A nanobody against a phage integrase SAM-like domain

The starting design was a nanobody of 119 residues, set against the N-terminal SAM-like domain of a phage integrase-type protein from Marinilabiliaceae. All structures and binding effects described here came from prediction, not from laboratory measurement.

Target sequence: MRKKTSLTIVERAMVLVPEFKSRAVKLEHQVVLRGQSASTLNNYIRRIALFVIHFEKLPEQVSEDEINEYLVALARDPKAPSRSSFKHMVYGLRYYYRLLGMNKKAIALPSLKQDTKLPIVLNQQELKMLFAV

Starting design: QVQLVESGGGLVQPGGSLRLSCAASGFTFSEYAMYWVRQAPGKGPEWLSHMRGPESNPKYTDSVKGRFTISRDNAKNTLYLQMNSLKPDDTAVYYCVAYEKLFPEPEYWGQGTQVTVSS

Modelled complex:
Amino acid sequence: MRKKTSLTIVERAMVLVPEFKSRAVKLEHQVVLRGQSASTLNNYIRRIALFVIHFEKLPEQVSEDEINEYLVALARDPKAPSRSSFKHMVYGLRYYYRLLGMNKKAIALPSLKQDTKLPIVLNQQELKMLFAV
Amino acid sequence: QVQLVESGGGLVQPGGSLRLSCAASGFTFSEYAMYWVRQAPGKGPEWLSHMRGPESNPKYTDSVKGRFTISRDNAKNTLYLQMNSLKPDDTAVYYCVAYEKLFPEPEYWGQGTQVTVSS
Repeated sequence: MRKKTSLTIVERAMVLVPEFKSRAVKLEHQVVLRGQSASTLNNYIRRIALFVIHFEKLPEQVSEDEINEYLVALARDPKAPSRSSFKHMVYGLRYYYRLLGMNKKAIALPSLKQDTKLPIVLNQQELKMLFAV
Repeated sequence: QVQLVESGGGLVQPGGSLRLSCAASGFTFSEYAMYWVRQAPGKGPEWLSHMRGPESNPKYTDSVKGRFTISRDNAKNTLYLQMNSLKPDDTAVYYCVAYEKLFPEPEYWGQGTQVTVSS
């Protein structure tokens, strides 16, 4: 019963934010048009769906400050299974924004060139230092 | 160990009411989003309603909007579904489902409770 009734992550995102269905179709079309694999589609669309479940908003509707707080939460949580959650989310968001022509938002995401390590557990003082400007 | 236990199902006449409960344990309840799903015989699952961690801002599908009310009591670790104006088409097994918003996999399911609406 449960194994036949559960929703995929993408389906859950579509239930919570019905407008995400049109975005999922756009992602699928671009993966096909670029000759990319079904595995590539699964990786990117799944990351965006997780983001949508979290915010109950499309990524274009979420501010840069909210995105940064979310990315810190992914890196900080002691239950996080790996540090790659931050990195894969950034990949998925960048892919999404570029496909929508939102290159300024894609560039605003954190750089991944140096595989930046955030401490898994940050105290409040460390978080203030990280985000002080 | 995450556990979800539904209760409150039963046989009711058309136009009647039932209140379902889902008792949760094994996690910090206020940090989890919760929803109700039903599955009628021979049909696929139907997502009905959900709440994020706060006790506010419920969402509903059109088929139950206005008749069903989802609520949660974070002090009692319990999710509720008040079902009014019940119809034979509401006959199904009703499940509560929970997931952590930051890490929404895995999602956790209760065993389900049967609701039967008939004359």

Residues are numbered sequentially along each chain, not by an antibody scheme. The nanobody's CDR3 lay across the target's helices, with Y99, L102, F103 and P104 against a largely nonpolar surface that included target L50, I53, Y70 and L74. Around it, binder E100, E105 and E107 formed salt bridges with target K79, R46 and R12, respectively. From CDR2, R52 and K59 paired with target E56, while the framework rested against the target's N-terminal stretch. Each variant carried mutations in the nanobody and was compared with the reference, the best design up to that point.

In the model, E100F, L102F and F103L together left the binder far worse at binding the target. Originally E100 had paired with target K79, while L102 and F103 shared the surface around target L74 and D77. The variant had no reliable pose. Losing a charge pair while reshaping two neighboring hydrophobic residues may have spoiled the fit, but the effects could not be separated.

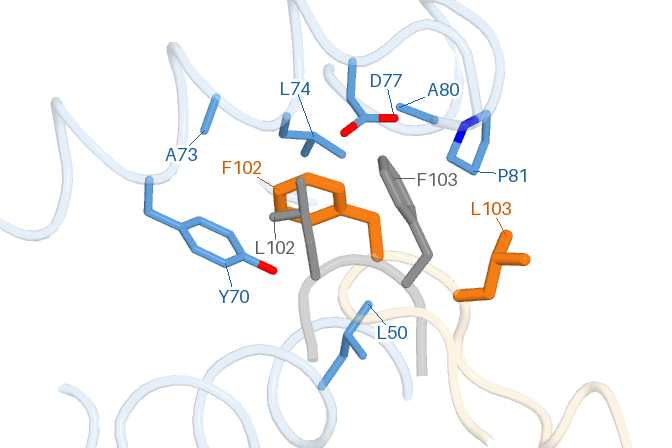
L102F and F103L near target Y70, L74, D77 and A80, with old side chains in gray, new ones in orange and target residues in blue. Only one of the repeated predictions is pictured each time, with dashes for its possible hydrogen bonds; the description keeps to bonds found in a majority of the models.

Given Y99F, E105Y and E107W, the binder was predicted to bind far more weakly. Y99 had lain against target R12 and I53, and the two glutamates had paired with target R46 and R12. Aromatic rings can stack on arginine but supply no opposite charge, which may explain why the model found no convincing placement.

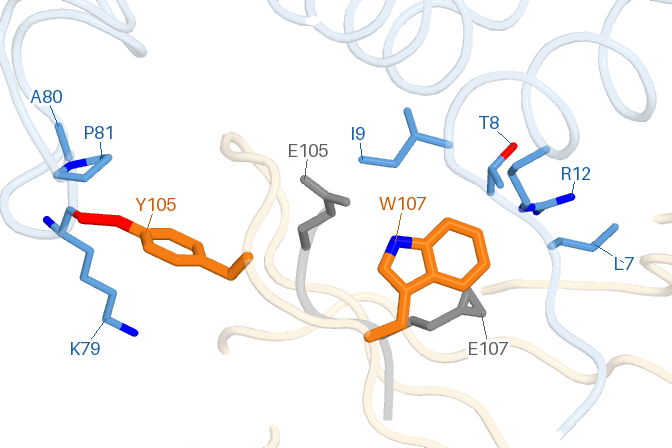
E107W and E105Y near target I9, R12, K79 and P81.

When Y99I and K101D were made, predicted recognition of the target deteriorated sharply. The first removed the ring that lay on target R12 and I53, and the second reversed the charge of a residue that only grazed target H54. No dependable complex emerged to show which mattered more.

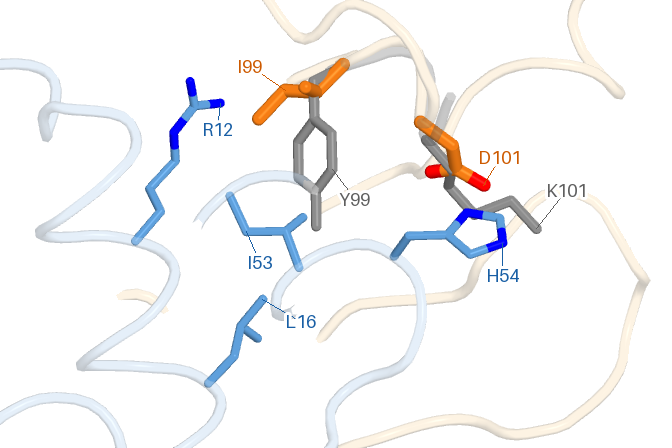
Y99I and K101D near target R12, I53 and H54.

Next K101R and F103I were examined, and computed binding was essentially unaffected. The backbone of R101 formed a hydrogen bond to target H54, and binder Y35 gained contact with target L16. However, I103 touched only target D77, whereas phenylalanine had also reached L74 and A80. Gains and losses may have canceled, and the starting design remained the reference.

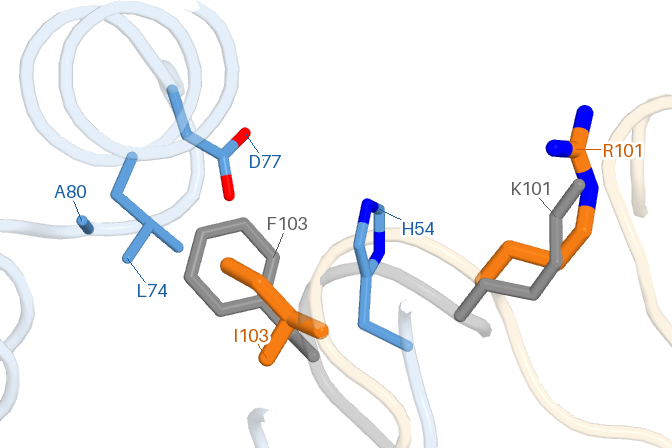
F103I and K101R near target H54, L74, D77 and A80.

In simulations of the complex, the K101T variant was predicted to bind more favorably than the reference. Where lysine had scarcely met target H54, threonine formed a hydrogen bond to it through the main chain. Arginine had made that bond too, so it was not peculiar to threonine, although a short, branched side chain may have helped to steady the loop. K101T was carried forward.

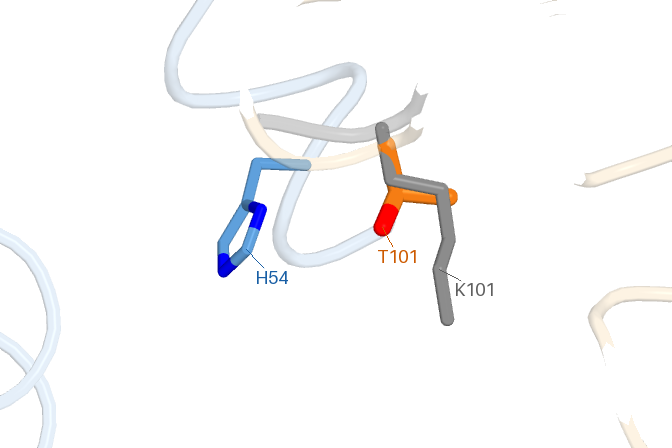
K101T beside target H54.

With R52A, L102I and P104Y in place, the modelled binder appeared to fall far short of the new reference. R52 had bonded to the backbone of target H54 and paired with E56, neither of which an alanine side chain can do. L102 had fitted against target Y70, A73 and L74, and P104 against L50 and I53. With all three sites disturbed, the pose became uncertain.

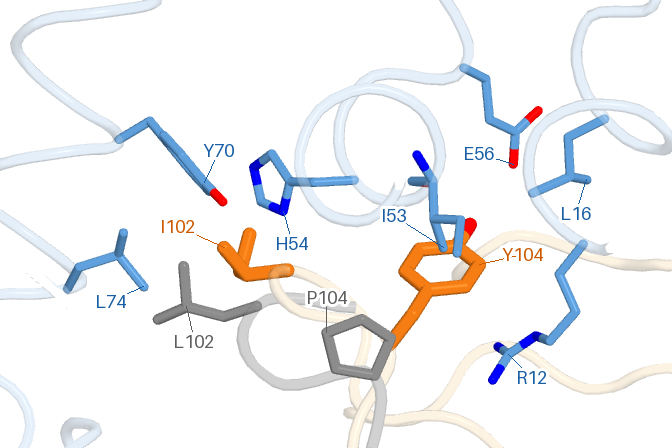
L102I and P104Y, with the variant laid onto the earlier design's pose, near target R12, I53, H54, Y70 and L74.

The combination of M34A, P54A and E100D left the modelled binder better at binding. Binder positions 34 and 54 made no lasting target contact before or after. D100 kept the salt bridge to target K79 without the glutamate's close approach to the like-charged target D77. Relief of that repulsion was a plausible benefit, though no variant isolated it. Binder H50 and K59 lost their bonds to target E56, and Y99 left target R12. All three mutations entered the reference.

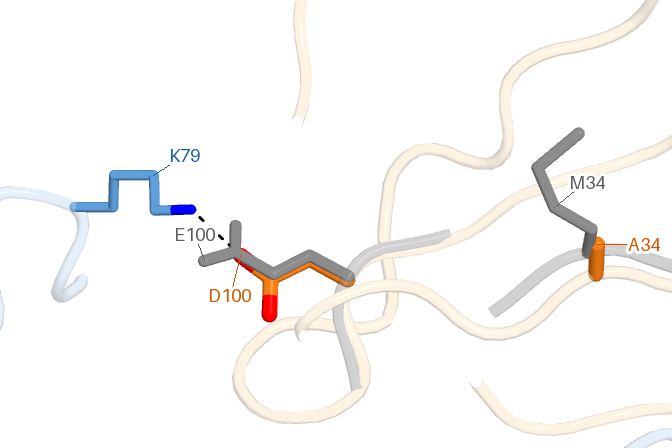
E100D and M34A, with target K79.

A binder given R52P and Y99H was expected to bind far worse. Proline could replace neither the arginine's salt bridge to target E56 nor its hydrogen bonds to the backbone of I53 and H54. Histidine offered a smaller, more polar ring where tyrosine had rested on target I53. The model could not place this variant with confidence.

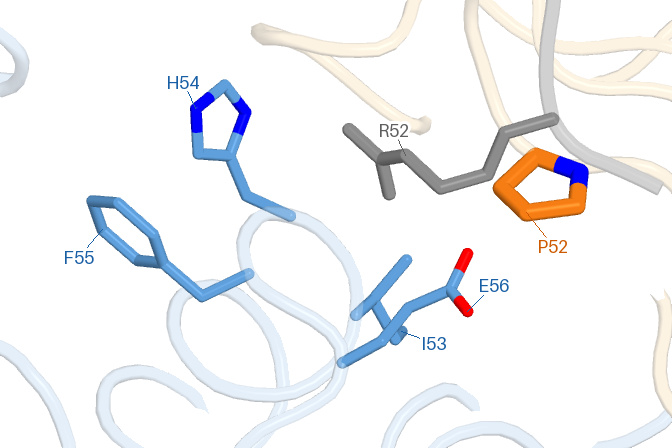
R52P near target I53, H54, F55 and E56.

Once R52M, F103D and E107D were introduced, computed recognition declined steeply. Methionine lacked the charge that paired with target E56, and D107 had less reach than the glutamate that paired with target R12. F103 had covered target L74, D77, K79, A80 and P81, so aspartate there risked both lost packing and repulsion from D77. These remained inferences, since no trustworthy pose was obtained.

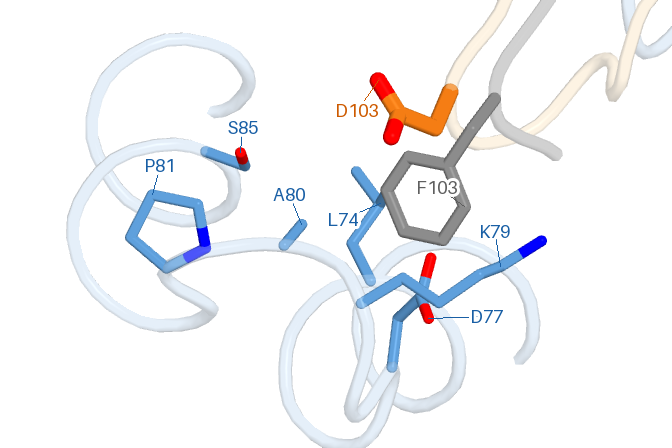
F103D near target L74, D77, K79, A80 and P81.

T101H and F103Y were then examined, and predicted binding was greatly diminished. H101 kept the main-chain bond to target H54, Y103 touched the same residues as phenylalanine, and binder K59 regained its salt bridge to target E56. The contacts therefore did not explain the loss. A poorly accommodated hydroxyl at 103 or extra bulk at 101 was possible.

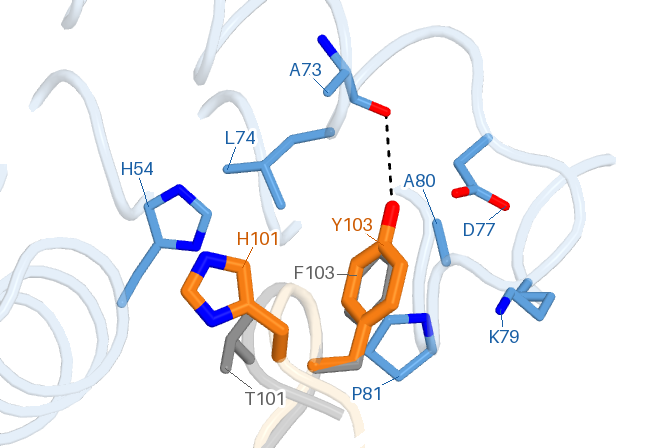
F103Y and T101H near target H54, L74, D77, A80 and P81.

In simulation, the variant with D100S and P104L was computed to bind far less favorably than the reference and had no well-defined placement. Serine gave up the charge that paired with target K79. P104 had nestled against target L50 and I53 while its backbone bonded to R12. Leucine is also nonpolar, but lacks the ring constraint that may have held this arrangement together.

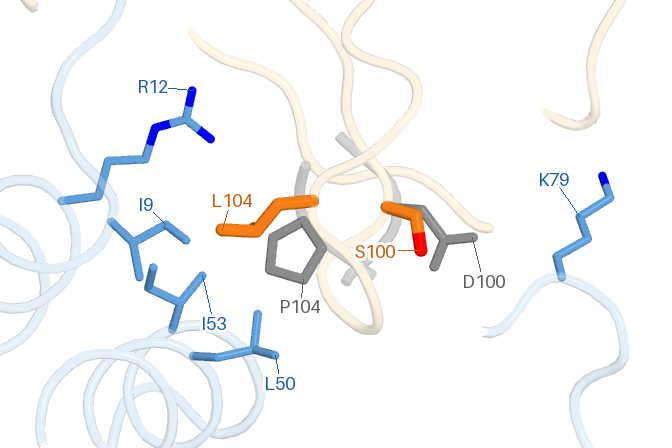
P104L and D100S near target R12, L50, I53 and K79.

Carrying Y99E, T101Y and L102Y, the binder was predicted to underperform the reference by a wide margin. E99 traded contact with target I53 for a salt bridge to R12. Y101 kept its backbone bond and leaned on target H54, while Y102 also met H54 but lost L74 and D77. Binder R52 lost its bonds to target H54 and E56, and binder W47 shifted from target V15 to L7 and R12. The new contacts apparently failed to compensate for those displaced.

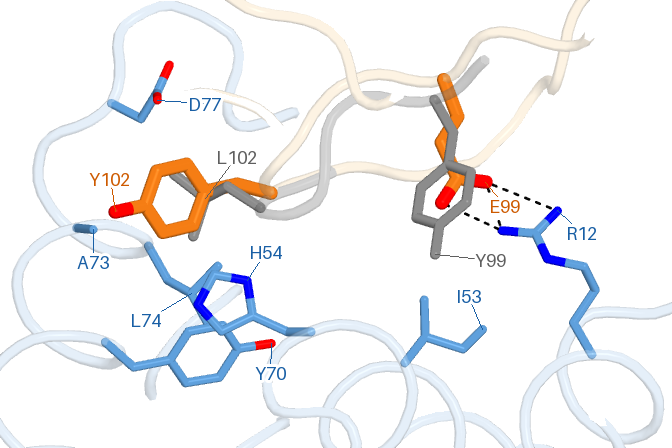
L102Y and Y99E near target R12, I53, H54, Y70 and L74.

On its own, R52P left the binder worse at binding in the model. Proline still touched target E56, but the salt bridge and the hydrogen bonds to the target backbone were gone. A new bond from binder K59 to the backbone of target L16 was seemingly too little recompense. The loss was milder than with R52P and Y99H together, suggesting that the histidine had done additional harm.

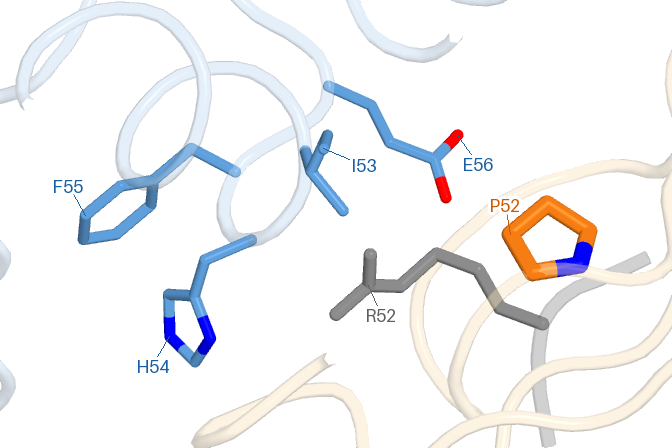
R52P alone, near target I53, H54, F55 and E56.

Given only F103A, the binder was predicted to bind less well. The ring had spanned the target from L74 to P81, whereas alanine made no persistent contact. Binder Y99 regained target R12, and W109 lost target K4. The simplest reading was that this surface needed more cover than a methyl group could give.

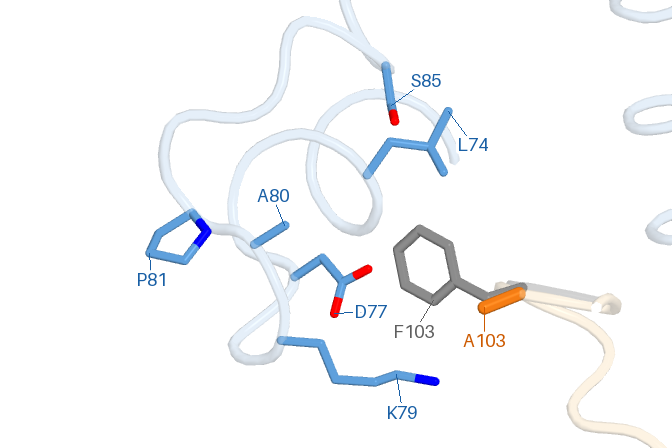
F103A near target L74, D77, K79, A80 and P81.

When P104Y and E105D were made, modelled recognition deteriorated severely, and no credible pose remained. Tyrosine put a large ring where compact proline had fitted against target L50 and I53. Aspartate shortened the side chain that had touched target I9 and paired with R46. Crowding at 104 would agree with the earlier replacements of this proline, though each had included other mutations.

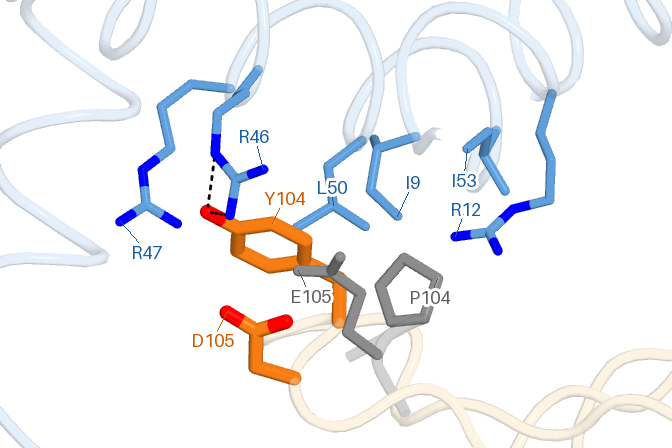
P104Y and E105D near target I9, R12, R46, L50 and I53.

G53D and P106I were examined together, and predicted binding was enhanced. Neither binder position had made stable contact before; afterward D53 still made none, and I106 only brushed target K79 and P81. Elsewhere, framework residues P45 and W47 gained target S6 and L7, respectively, and binder K59 bonded to the backbone of target L16. Binder E105 lost target I9 and R46. The benefit may have come from a subtle reseating of the nanobody, and both mutations were carried forward.

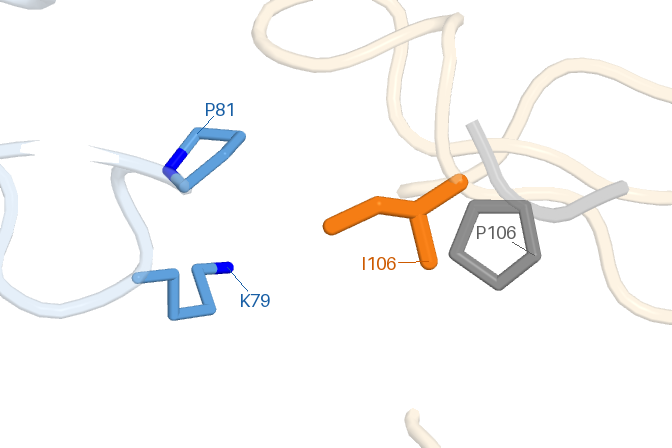
P106I near target K79 and P81.

In simulations, the Y35D variant was predicted to bind about as favorably as this reference. The CDR1 tyrosine had only skimmed target R12, and aspartate formed no lasting contact despite its complementary charge. Binder H50 gained packing and a hydrogen bond with target E56. Position 35 seemed peripheral, and the mutation was not kept.

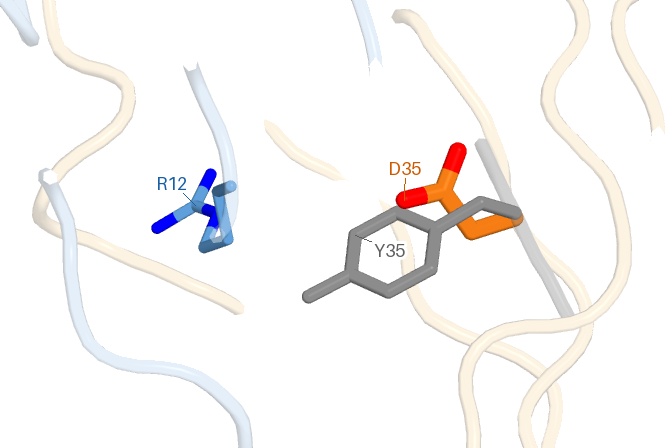
Y35D near target R12.

With Y35F and F103L in place, the modelled binder appeared to underperform the reference. L103 kept target K79, A80 and P81 but lost L74 and D77. F35 and binder Y99 settled against target R12 as binder E107 lost its packing there, and other peripheral contacts shifted. Reduced cover at 103 was a plausible cause, consistent with F103A, although Y35F may have contributed.

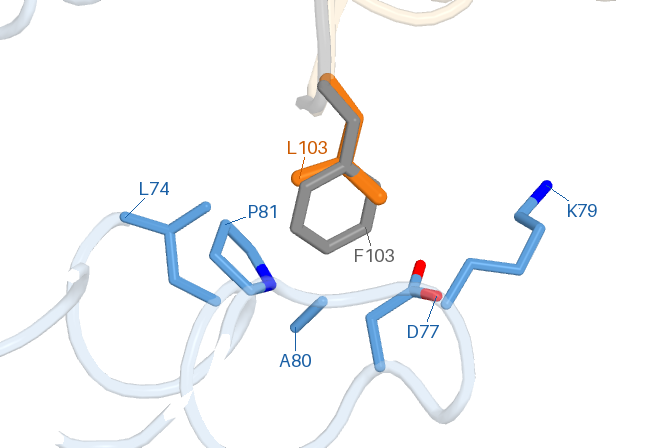
F103L near target L74, D77, K79, A80 and P81.

The best design overall thus carried M34A, G53D, P54A, E100D, K101T and P106I. It was predicted to bind far better than the starting design, with a confidently modelled interface.

Final design: QVQLVESGGGLVQPGGSLRLSCAASGFTFSEYAAYWVRQAPGKGPEWLSHMRDAESNPKYTDSVKGRFTISRDNAKNTLYLQMNSLKPDDTAVYYCVAYDTLFPEIEYWGQGTQVTVSS

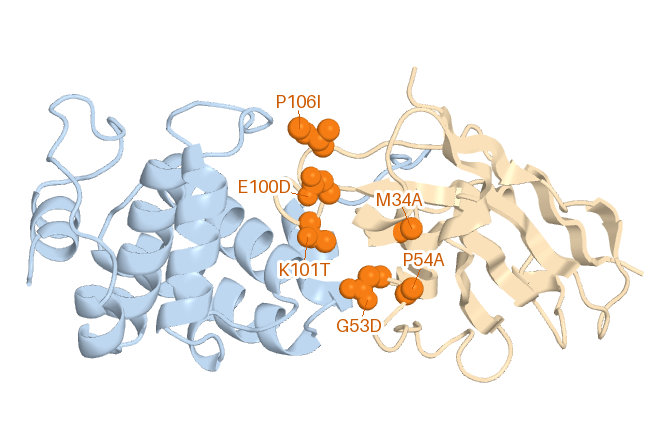
The final complex, with the target in pale blue, the binder in pale orange and side chains that differ from the start as orange spheres.

The predictions favored a closely fitted hydrophobic center in CDR3: Y99 on target I53, L102 on target Y70, A73 and L74, F103 across the target surface from L74 to P81, and P104 on target L50 and I53. Position 103 appeared to suit a large nonpolar side chain, with alanine too small and isoleucine tolerated alongside K101R. Every variant that altered 99, 102 or 104 fared far worse, though always with other mutations present. Framework residues P45, W47 and W109 extended the packing onto the target's N-terminal stretch.

Around that center, the predictions favored complementary polar groups: arginine at 52 for target E56 and the nearby backbone, a short acid at 100 for target K79, glutamate at 107 for target R12, and threonine at 101, with its backbone bonded to target H54. The salt bridge to target R46 was dispensable in the final design. The changes to avoid, on these predictions, were removing R52, stripping the bulk from 103, and replacing several central CDR3 residues at once with larger or charged ones. The computed gains came from adjustments beside the hydrophobic center that left its side chains intact.